Target, bacterial nitrogen regulatory protein P-II: MKKLEIIIKPEKLEDLKMILDECKANGIMITNIMGYGNQKGYKQVYRGAEYNVNLLPKVKVETVVDNPIAETIVTKVVNEINTGNYGDGKIFIYDLEDAVRIRTGERGTEAL

Starting nanobody: QVQLVESGGGLVQAGGSLRLSCAASESLSSFFMVGWFRQAPGPEREFVATILVETGVTYYRNSVKGRFTISRDNAKNTVYLQMNNMKPEDTAVYYCAAKKPDSTGRTGRYQYWGQGTQVTVSS

Backbone model:
């Protein structure tokens, strides 16, 4: 089992939801976050002065899936979310030791 | 005007091999991703393989991993799909597709598509 933690631009959330639905990733968690980058931000002009904007809104989407489904999701996200620009996001992939469905006590992939 | 031209399709026996070529009308370095899709008779075009041009990193559909290899020759502006141990379910029209960076960040779709080449795997 894998836990996927997918961090993307807010405007890509609907595209990501479609990908996860196509892959039948049941149960997703969505959190609004602020991303802080040490690399290239973008410049914003305010009252004629330039500023670096390096604290940006992002969306974190988490889901737990079987290993084949995780690989399919990663591949689809790279294909469909990637614009070739900085700030497209990252996917963190975790090995999940176990999962438990509270109602039934089922463990592992049966709990998903 | 970007053009992608596929070649190398045809008839192959199950278990056989075939190599597709996708010749681009401009330098591969102008794209950040080049990939292969296929469409069997039926509803939808499905992803097969892609290569990120700058890094050489590759991704594959699960069902073709270990059998298919995407590669590129920058000097020839060509991307290849080597298909080994072919199966009847690999029968489809294969399309080359490519993306250029989008400065607005609004689209992640493949923008450029070839005409397709037929691949048929017989029993």
């Amino acid at each position: 089992m894998k836990k996927l933690e997918i961090i993307i631009k807010p405007e890509k959330l609907e595209d990501l939801k479609m990908i996860l639905d196509e892959c039948k990733a049941n149960g997703i968690m969505i959190t609004n976050i602020m991303g802080y980058g040490n690399q290239k931000g973008y410049k914003q002009v305010y009252r004629g002065a330039e500023y670096n904007v390096n604290l940006l809104p992002k969306v974190k989407v988490e889901t737990v899936v079987d290993n084949p489904i995780a690989e399919t999701i990663v591949t689809k996200v790279v294909n469909e979310i990637n614009t070739g620009n900085y700030g497209d996001g990252k996917i963190f992939i975790y090995d999940l030791e176990d999962a438990v469905r509270i109602r039934t006590g089922e463990r592992g992939t049966e709990a998903l | 005007q970007v053009q992608l031209v596929e070649s190398g399709g045809g008839l192959v026996q199950a278990g056989g091999s075939l190599r597709l070529s996708c010749a681009a009308s401009e330098s591969l370095s102008s794209f950040f991703m080049v990939g292969w899709f296929r469409q069997a008779p039926g509803p939808e075009r499905e992803f097969v393989a892609t290569i990120l041009v700058e890094t050489g990193v590759t991704y594959y559909r699960n069902s073709v991993k270990g059998r298919f290899t995407i590669s590129r020759d920058n000097a020839k502006n060509t991307v290849y799909l080597q298909m080994n141990n072919m199966k009847p379910e690999d029968t489809a029209v294969y399309y080359c597709a490519a993306k250029k960076p989008d400065s607005t960040g609004r689209t992640g779709r493949y923008q450029y598509w070839g005409q397709g080449t037929q691949v048929t795997v017989s029993s």

The site comprised a target helix, including Glu71, Thr75, Val78 and Asn79, and the following loop from Asn82 to Asn85. The binder's framework and CDR2 lay against the helix, while CDR1 and CDR3 reached its end and the loop. Numbering is sequential along each chain rather than by an antibody scheme. All structures and binding effects described here were computed, not measured experimentally.

Trial 1 mutated binder Thr50, a CDR2 residue that only grazed target Asn79, to Asp. Predicted affinity fell sharply, and the starting design remained the incumbent, the best design so far. No reliable binding pose emerged, possibly because a carboxylate is costly to strip of water beside the helix.

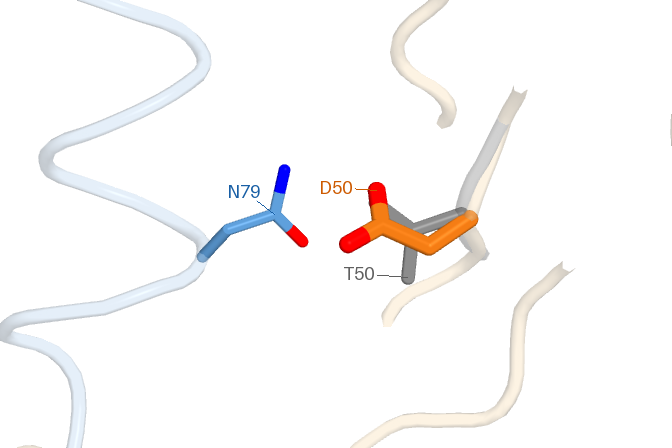
Thr50 to Asp near target Asn79, overlaid on the earlier pose, with the old side chain gray, the new one orange and the target blue. Throughout, dashed lines are the polar contacts of just the one model drawn; only those that persist from model to model count as bonds in the text.

Trial 2 changed Phe32 to Asn and Met33 to Leu in CDR1. Phe32 had rested against target Asn82, Thr83 and Gly84, and Met33 against Val78, Asn79 and Asn82. The predicted effect was neutral, and neither mutation was kept. Asn32 hydrogen-bonded to target Asn82 and touched Gly84, while Leu33 retained only Asn82. New contacts from binder Leu52 to target Val78 and binder Gly105 to target Lys12 may have offset the lost packing.

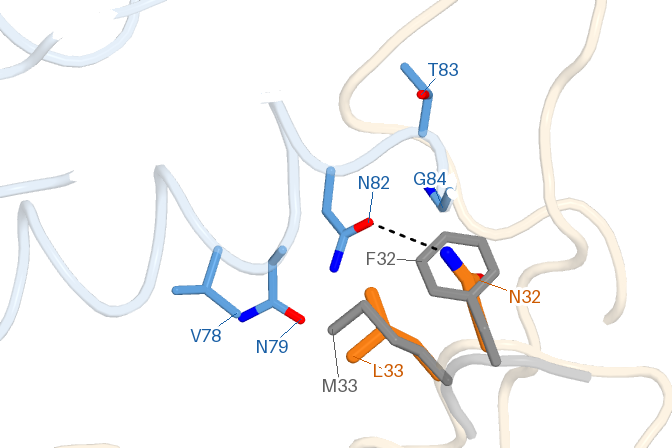
Phe32 to Asn and Met33 to Leu, with target Val78, Asn79 and Asn82 through Gly84.

Trial 3 altered the same helix and loop contacts, changing Phe32 to Asn and Met33 to Gln. The pair was predicted to impair binding severely, and the binder could not be placed reliably. Only residue 33 differed from trial 2, suggesting that it needed a nonpolar side chain, at least alongside Asn32.

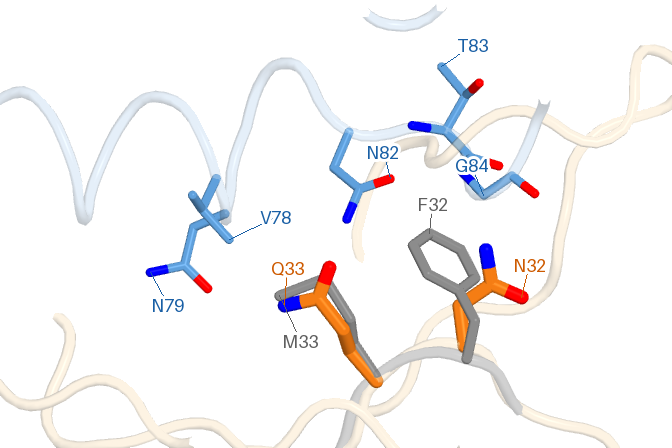
Phe32 to Asn and Met33 to Gln, overlaid near target Val78, Asn79 and Asn82.

Trial 4 combined Phe32 to Tyr, against the target loop, with Gly105 to Ser in CDR3, where glycine had brushed target Lys12. Predicted affinity fell. The Ser105 backbone hydrogen-bonded to Lys12, but Tyr32 lost target Thr83, and binder Met33 and Lys65 also lost packing. Those losses may have outweighed the gain.

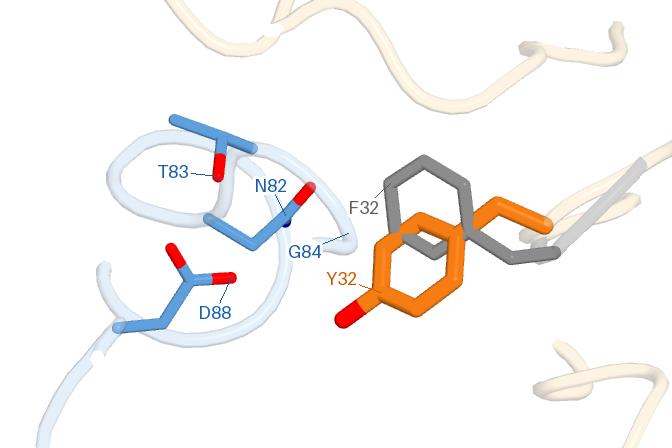
Phe32 to Tyr, with target Asn82, Thr83, Gly84 and Asp88.

In trial 5, the mutation was Thr107 to Asp, at a CDR3 position in marginal contact with target Lys12. Predicted affinity was essentially unchanged, and the incumbent stood. Asp107 only skimmed target Thr83, so its charge probably stayed in solvent.

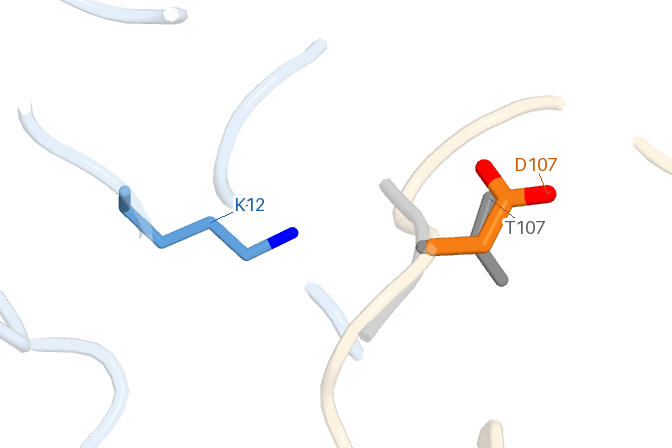
Thr107 to Asp, with target Lys12.

Trial 6 changed Thr50 to Asn at the slight contact with target Asn79. The predicted effect was strongly negative, with no dependable pose. Since a neutral amide fared like Asp, charge alone could not explain trial 1; the position more likely disfavored these larger polar groups.

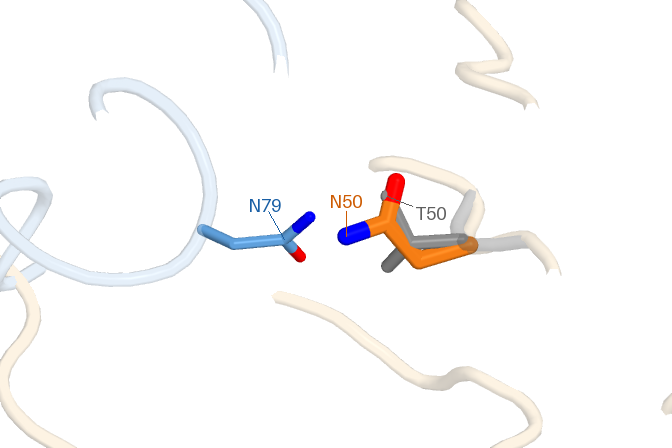
Thr50 to Asn, overlaid near target Asn79.

Trial 7 paired Phe32 to Gly with Tyr59 to Trp. Phe32 had covered the target loop, and Tyr59, in CDR2, had lain against target Thr75 and Val78. Predicted affinity fell steeply, and the pose was uncertain. Removing one ring or enlarging the other could each have spoiled the fit.

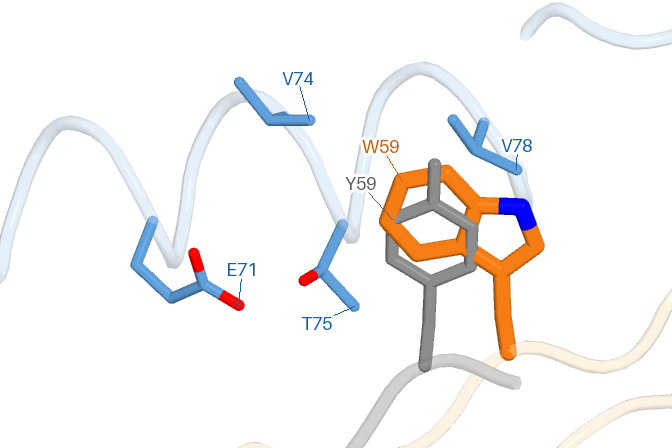
Tyr59 to Trp, with target Glu71, Val74, Thr75 and Val78.

Trial 8 changed Arg106 to Leu and Thr107 to Arg in CDR3, where both old residues had grazed target Lys12. The pair was predicted to improve binding and became the incumbent. Arg107 formed salt bridges with target Glu22 and Glu80 and packed against Asp15 and Ile19, although it approached the like-charged Lys76. Binder Gly105 and Gly108 gained backbone hydrogen bonds to target Lys12 and Glu80, respectively, while Leu106 stayed peripheral. The new contacts or the removal of a positive charge near Lys12 could have contributed.

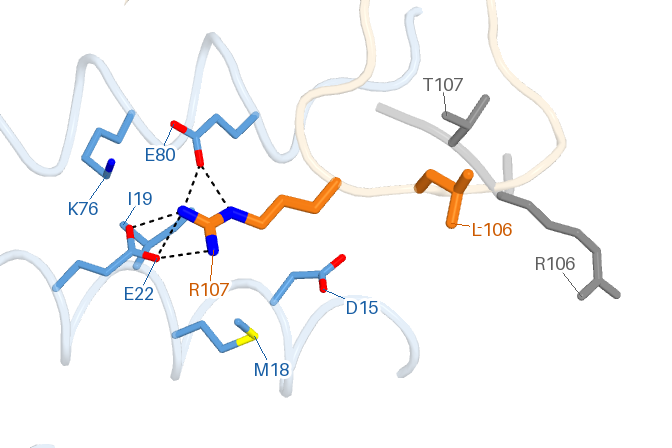
Arg106 to Leu and Thr107 to Arg in the new pose, with target Asp15, Ile19, Glu22, Lys76 and Glu80.

Trial 9 mutated Leu106, which scarcely reached target Lys12, to Ser. The predicted effect was negligible, and Leu was retained. Ser106 made no persistent contact, suggesting that the leucine side chain contributed little in this design.

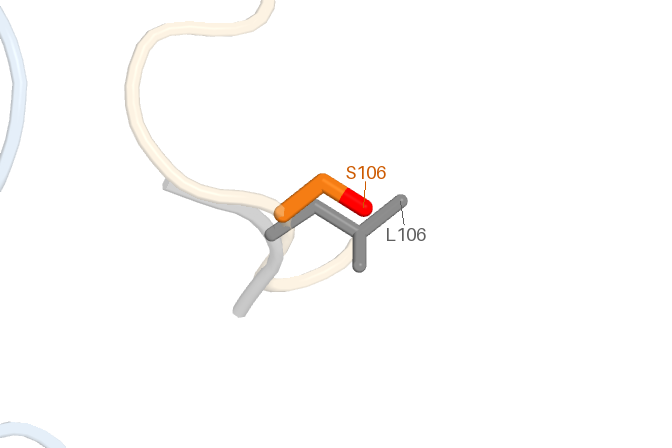
Leu106 to Ser, with no target residue close enough to be drawn.

Trial 10 changed Gly108 to Ser in CDR3, where the glycine had shared a backbone hydrogen bond with target Glu80. Predicted affinity rose, and Ser108 joined the incumbent. It still bonded to the Glu80 backbone, and also hydrogen-bonded to target Lys12 and packed against Ile81. Binder Gly105 exchanged its bond to target Lys12 for bonds to Lys9 and Thr83, and binder Leu106 reached target Glu11, although binder Asp102 and Arg107 lost contacts. A small hydroxyl side chain apparently helped CDR3 bridge two target helices.

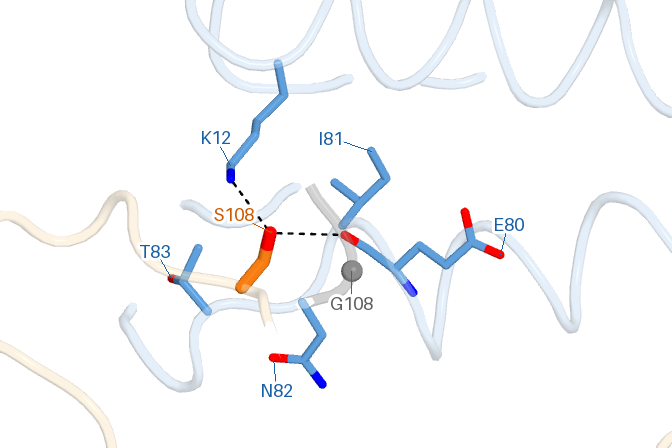
Gly108 to Ser in the new pose, with target Lys12 and Glu80 through Thr83.

Trial 11 combined Phe32 to Pro, at the target loop, with Ser108 to Gly, at the contact with target Lys12, Glu80 and Ile81. The predicted effect was negative. Pro32 touched only target Gly84, and CDR3 largely resumed its earlier contacts. Undoing trial 10 probably explained some of the decline, leaving the proline's share unknown.

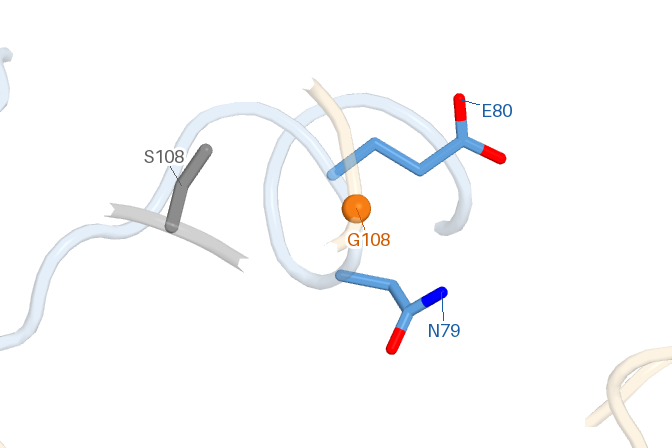
Ser108 to Gly in the new pose, with target Asn79 and Glu80.

Trial 12 changed Phe32 to His and Lys99 to Asp. Phe32 had packed along the target loop, while Lys99, in CDR3, had hydrogen-bonded to the backbone of target Asn79 and Asn82. A large fall in predicted affinity followed, without a reliable pose. Asp cannot donate hydrogen bonds to carbonyls at a helix end as Lys does, a plausible cause, though His32 may also have mattered.

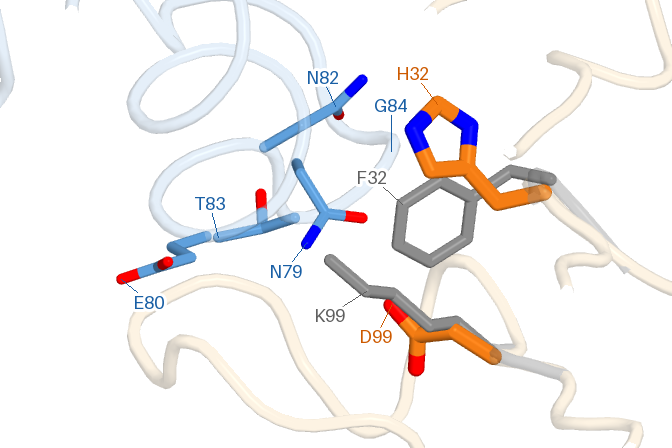
Phe32 to His and Lys99 to Asp, overlaid near target Asn79, Glu80 and Asn82 through Gly84.

In trial 13, Asp102 of CDR3, by then only brushing target Asn85, was mutated to Thr. This was predicted to impair binding. The Thr102 backbone bonded to Asn85, but among other shifts binder Gly105 lost its bonds to target Lys9 and Thr83. The cost may therefore have come indirectly, through the shape of CDR3.

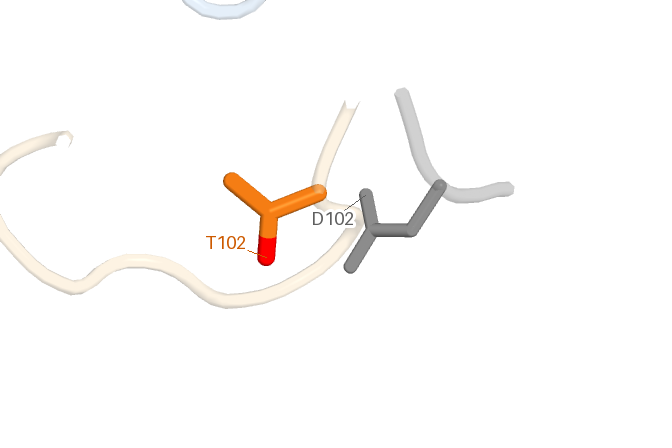
Asp102 to Thr, with no target residue close enough to be drawn.

Trial 14 tested Phe32 to Tyr alone, where the ring met target Asn82, Thr83 and Gly84. Predicted affinity fell. Tyr32 kept that packing and added hydrogen bonds to the Asn82 and Thr83 backbone, while binder Ser108 traded its bond to target Lys12 for one to Asn82. The contacts did not clearly explain the decline.

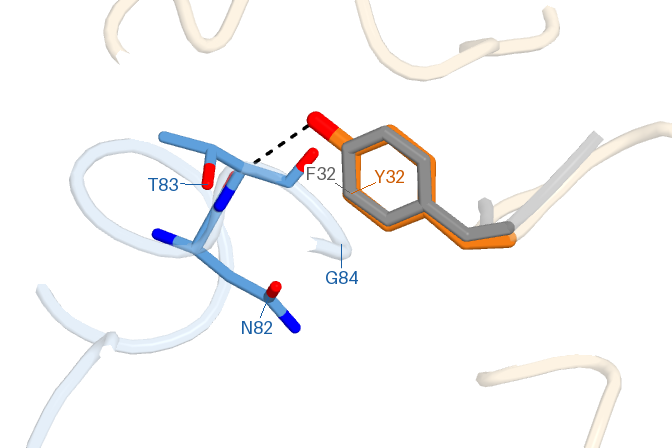
Phe32 to Tyr, with target Asn82, Thr83 and Gly84.

Trial 15 changed Tyr110 to Thr in CDR3. The tyrosine had both packed against and hydrogen-bonded to target Asn79. The predicted effect was strongly negative. Thr110 held no stable contact, and binder Gly105 and Leu106 lost backbone bonds to the target. Threonine was presumably too short to reach Asn79, and gains elsewhere did not compensate.

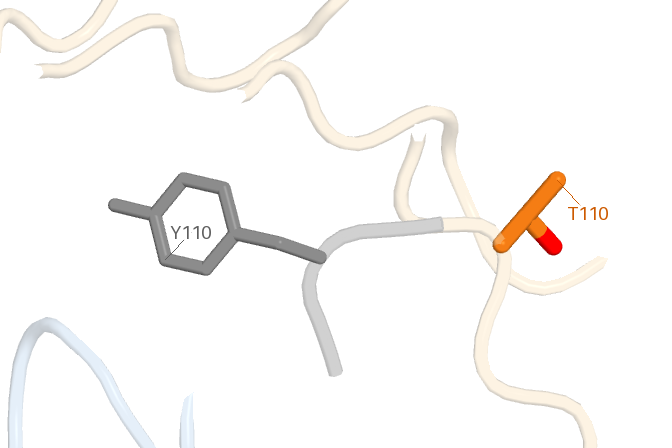
Tyr110 to Thr in the new pose, with no target residue close enough to be drawn.

Trial 16 mutated Tyr59, which lay across target Thr75 and Val78, to Asn. The change was predicted to impair binding greatly and left the pose unresolved. A small amide probably could not replace the ring's broad contact with the helix.

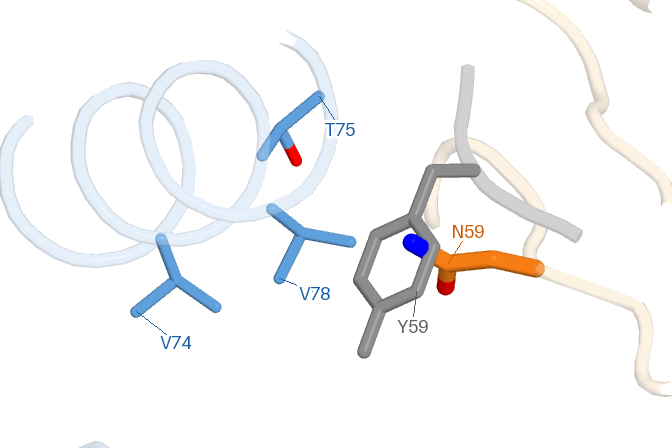
Tyr59 to Asn, with target Val74, Thr75 and Val78.

Trial 17 combined Thr50 to Leu with Arg107 to Asp. Thr50 had grazed target Asn79, and Arg107 in this incumbent only skimmed target Asn82 and Thr83. The predicted effect was positive, and both mutations were kept. Leu50 packed against target Val78 and Asn79, Asp107 stayed peripheral, and binder Asp102 regained backbone bonds to target Thr83 and Asn85. Nonpolar packing at position 50 would also fit trials 1 and 6, but Leu50 was not tested alone.

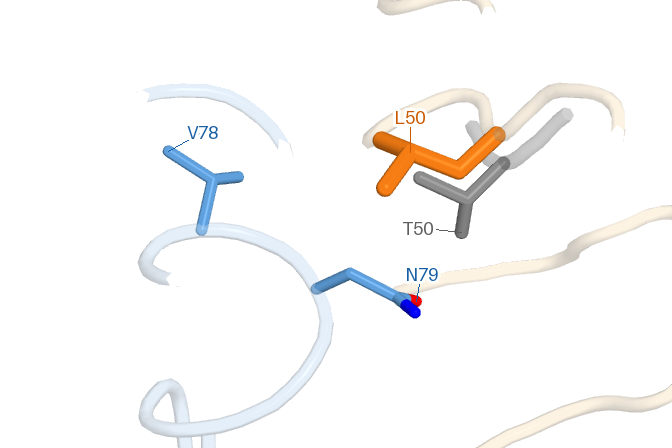
Thr50 to Leu, with target Val78 and Asn79.

The trial 17 design was the best overall, with predicted binding far better than at the start. It carried Thr50 to Leu, Arg106 to Leu, Thr107 to Asp and Gly108 to Ser.

Final nanobody: QVQLVESGGGLVQAGGSLRLSCAASESLSSFFMVGWFRQAPGPEREFVALILVETGVTYYRNSVKGRFTISRDNAKNTVYLQMNNMKPEDTAVYYCAAKKPDSTGLDSRYQYWGQGTQVTVSS

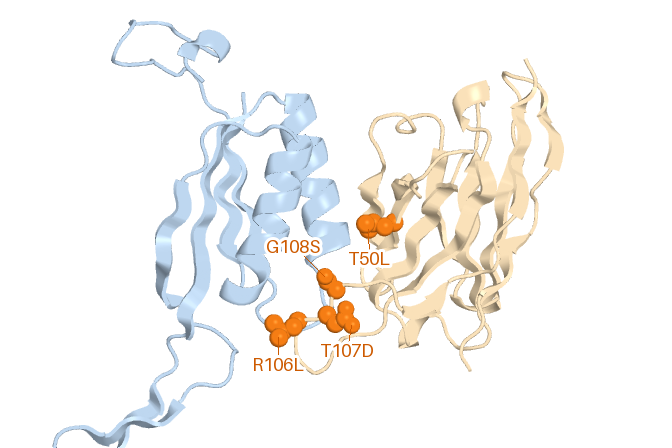
The final complex, with the target pale blue, the binder pale orange and side chains differing from the start as orange spheres.

Overall, the predictions favored nonpolar and aromatic packing on the target helix around Thr75, Val78 and Asn79, supplied by binder Met33, Leu50 and Tyr59. Binder Phe47, Asn62 and Lys65 also contacted this helix but were never varied. At the helix end and loop, the preferred binder offered a plain ring at Phe32, a hydrogen-bond donor at Lys99 and a tyrosine at position 110. In CDR3, small, polar Ser108 was favored over Gly, and Asp102 over Thr, while positions 106 and 107 tolerated varied side chains. The predictions argued against Asp or Asn at binder position 50, Gln at 33, and small polar replacements for Tyr59 or Tyr110. They also disfavored Tyr at 32, where extra hydrogen bonds did not raise predicted affinity.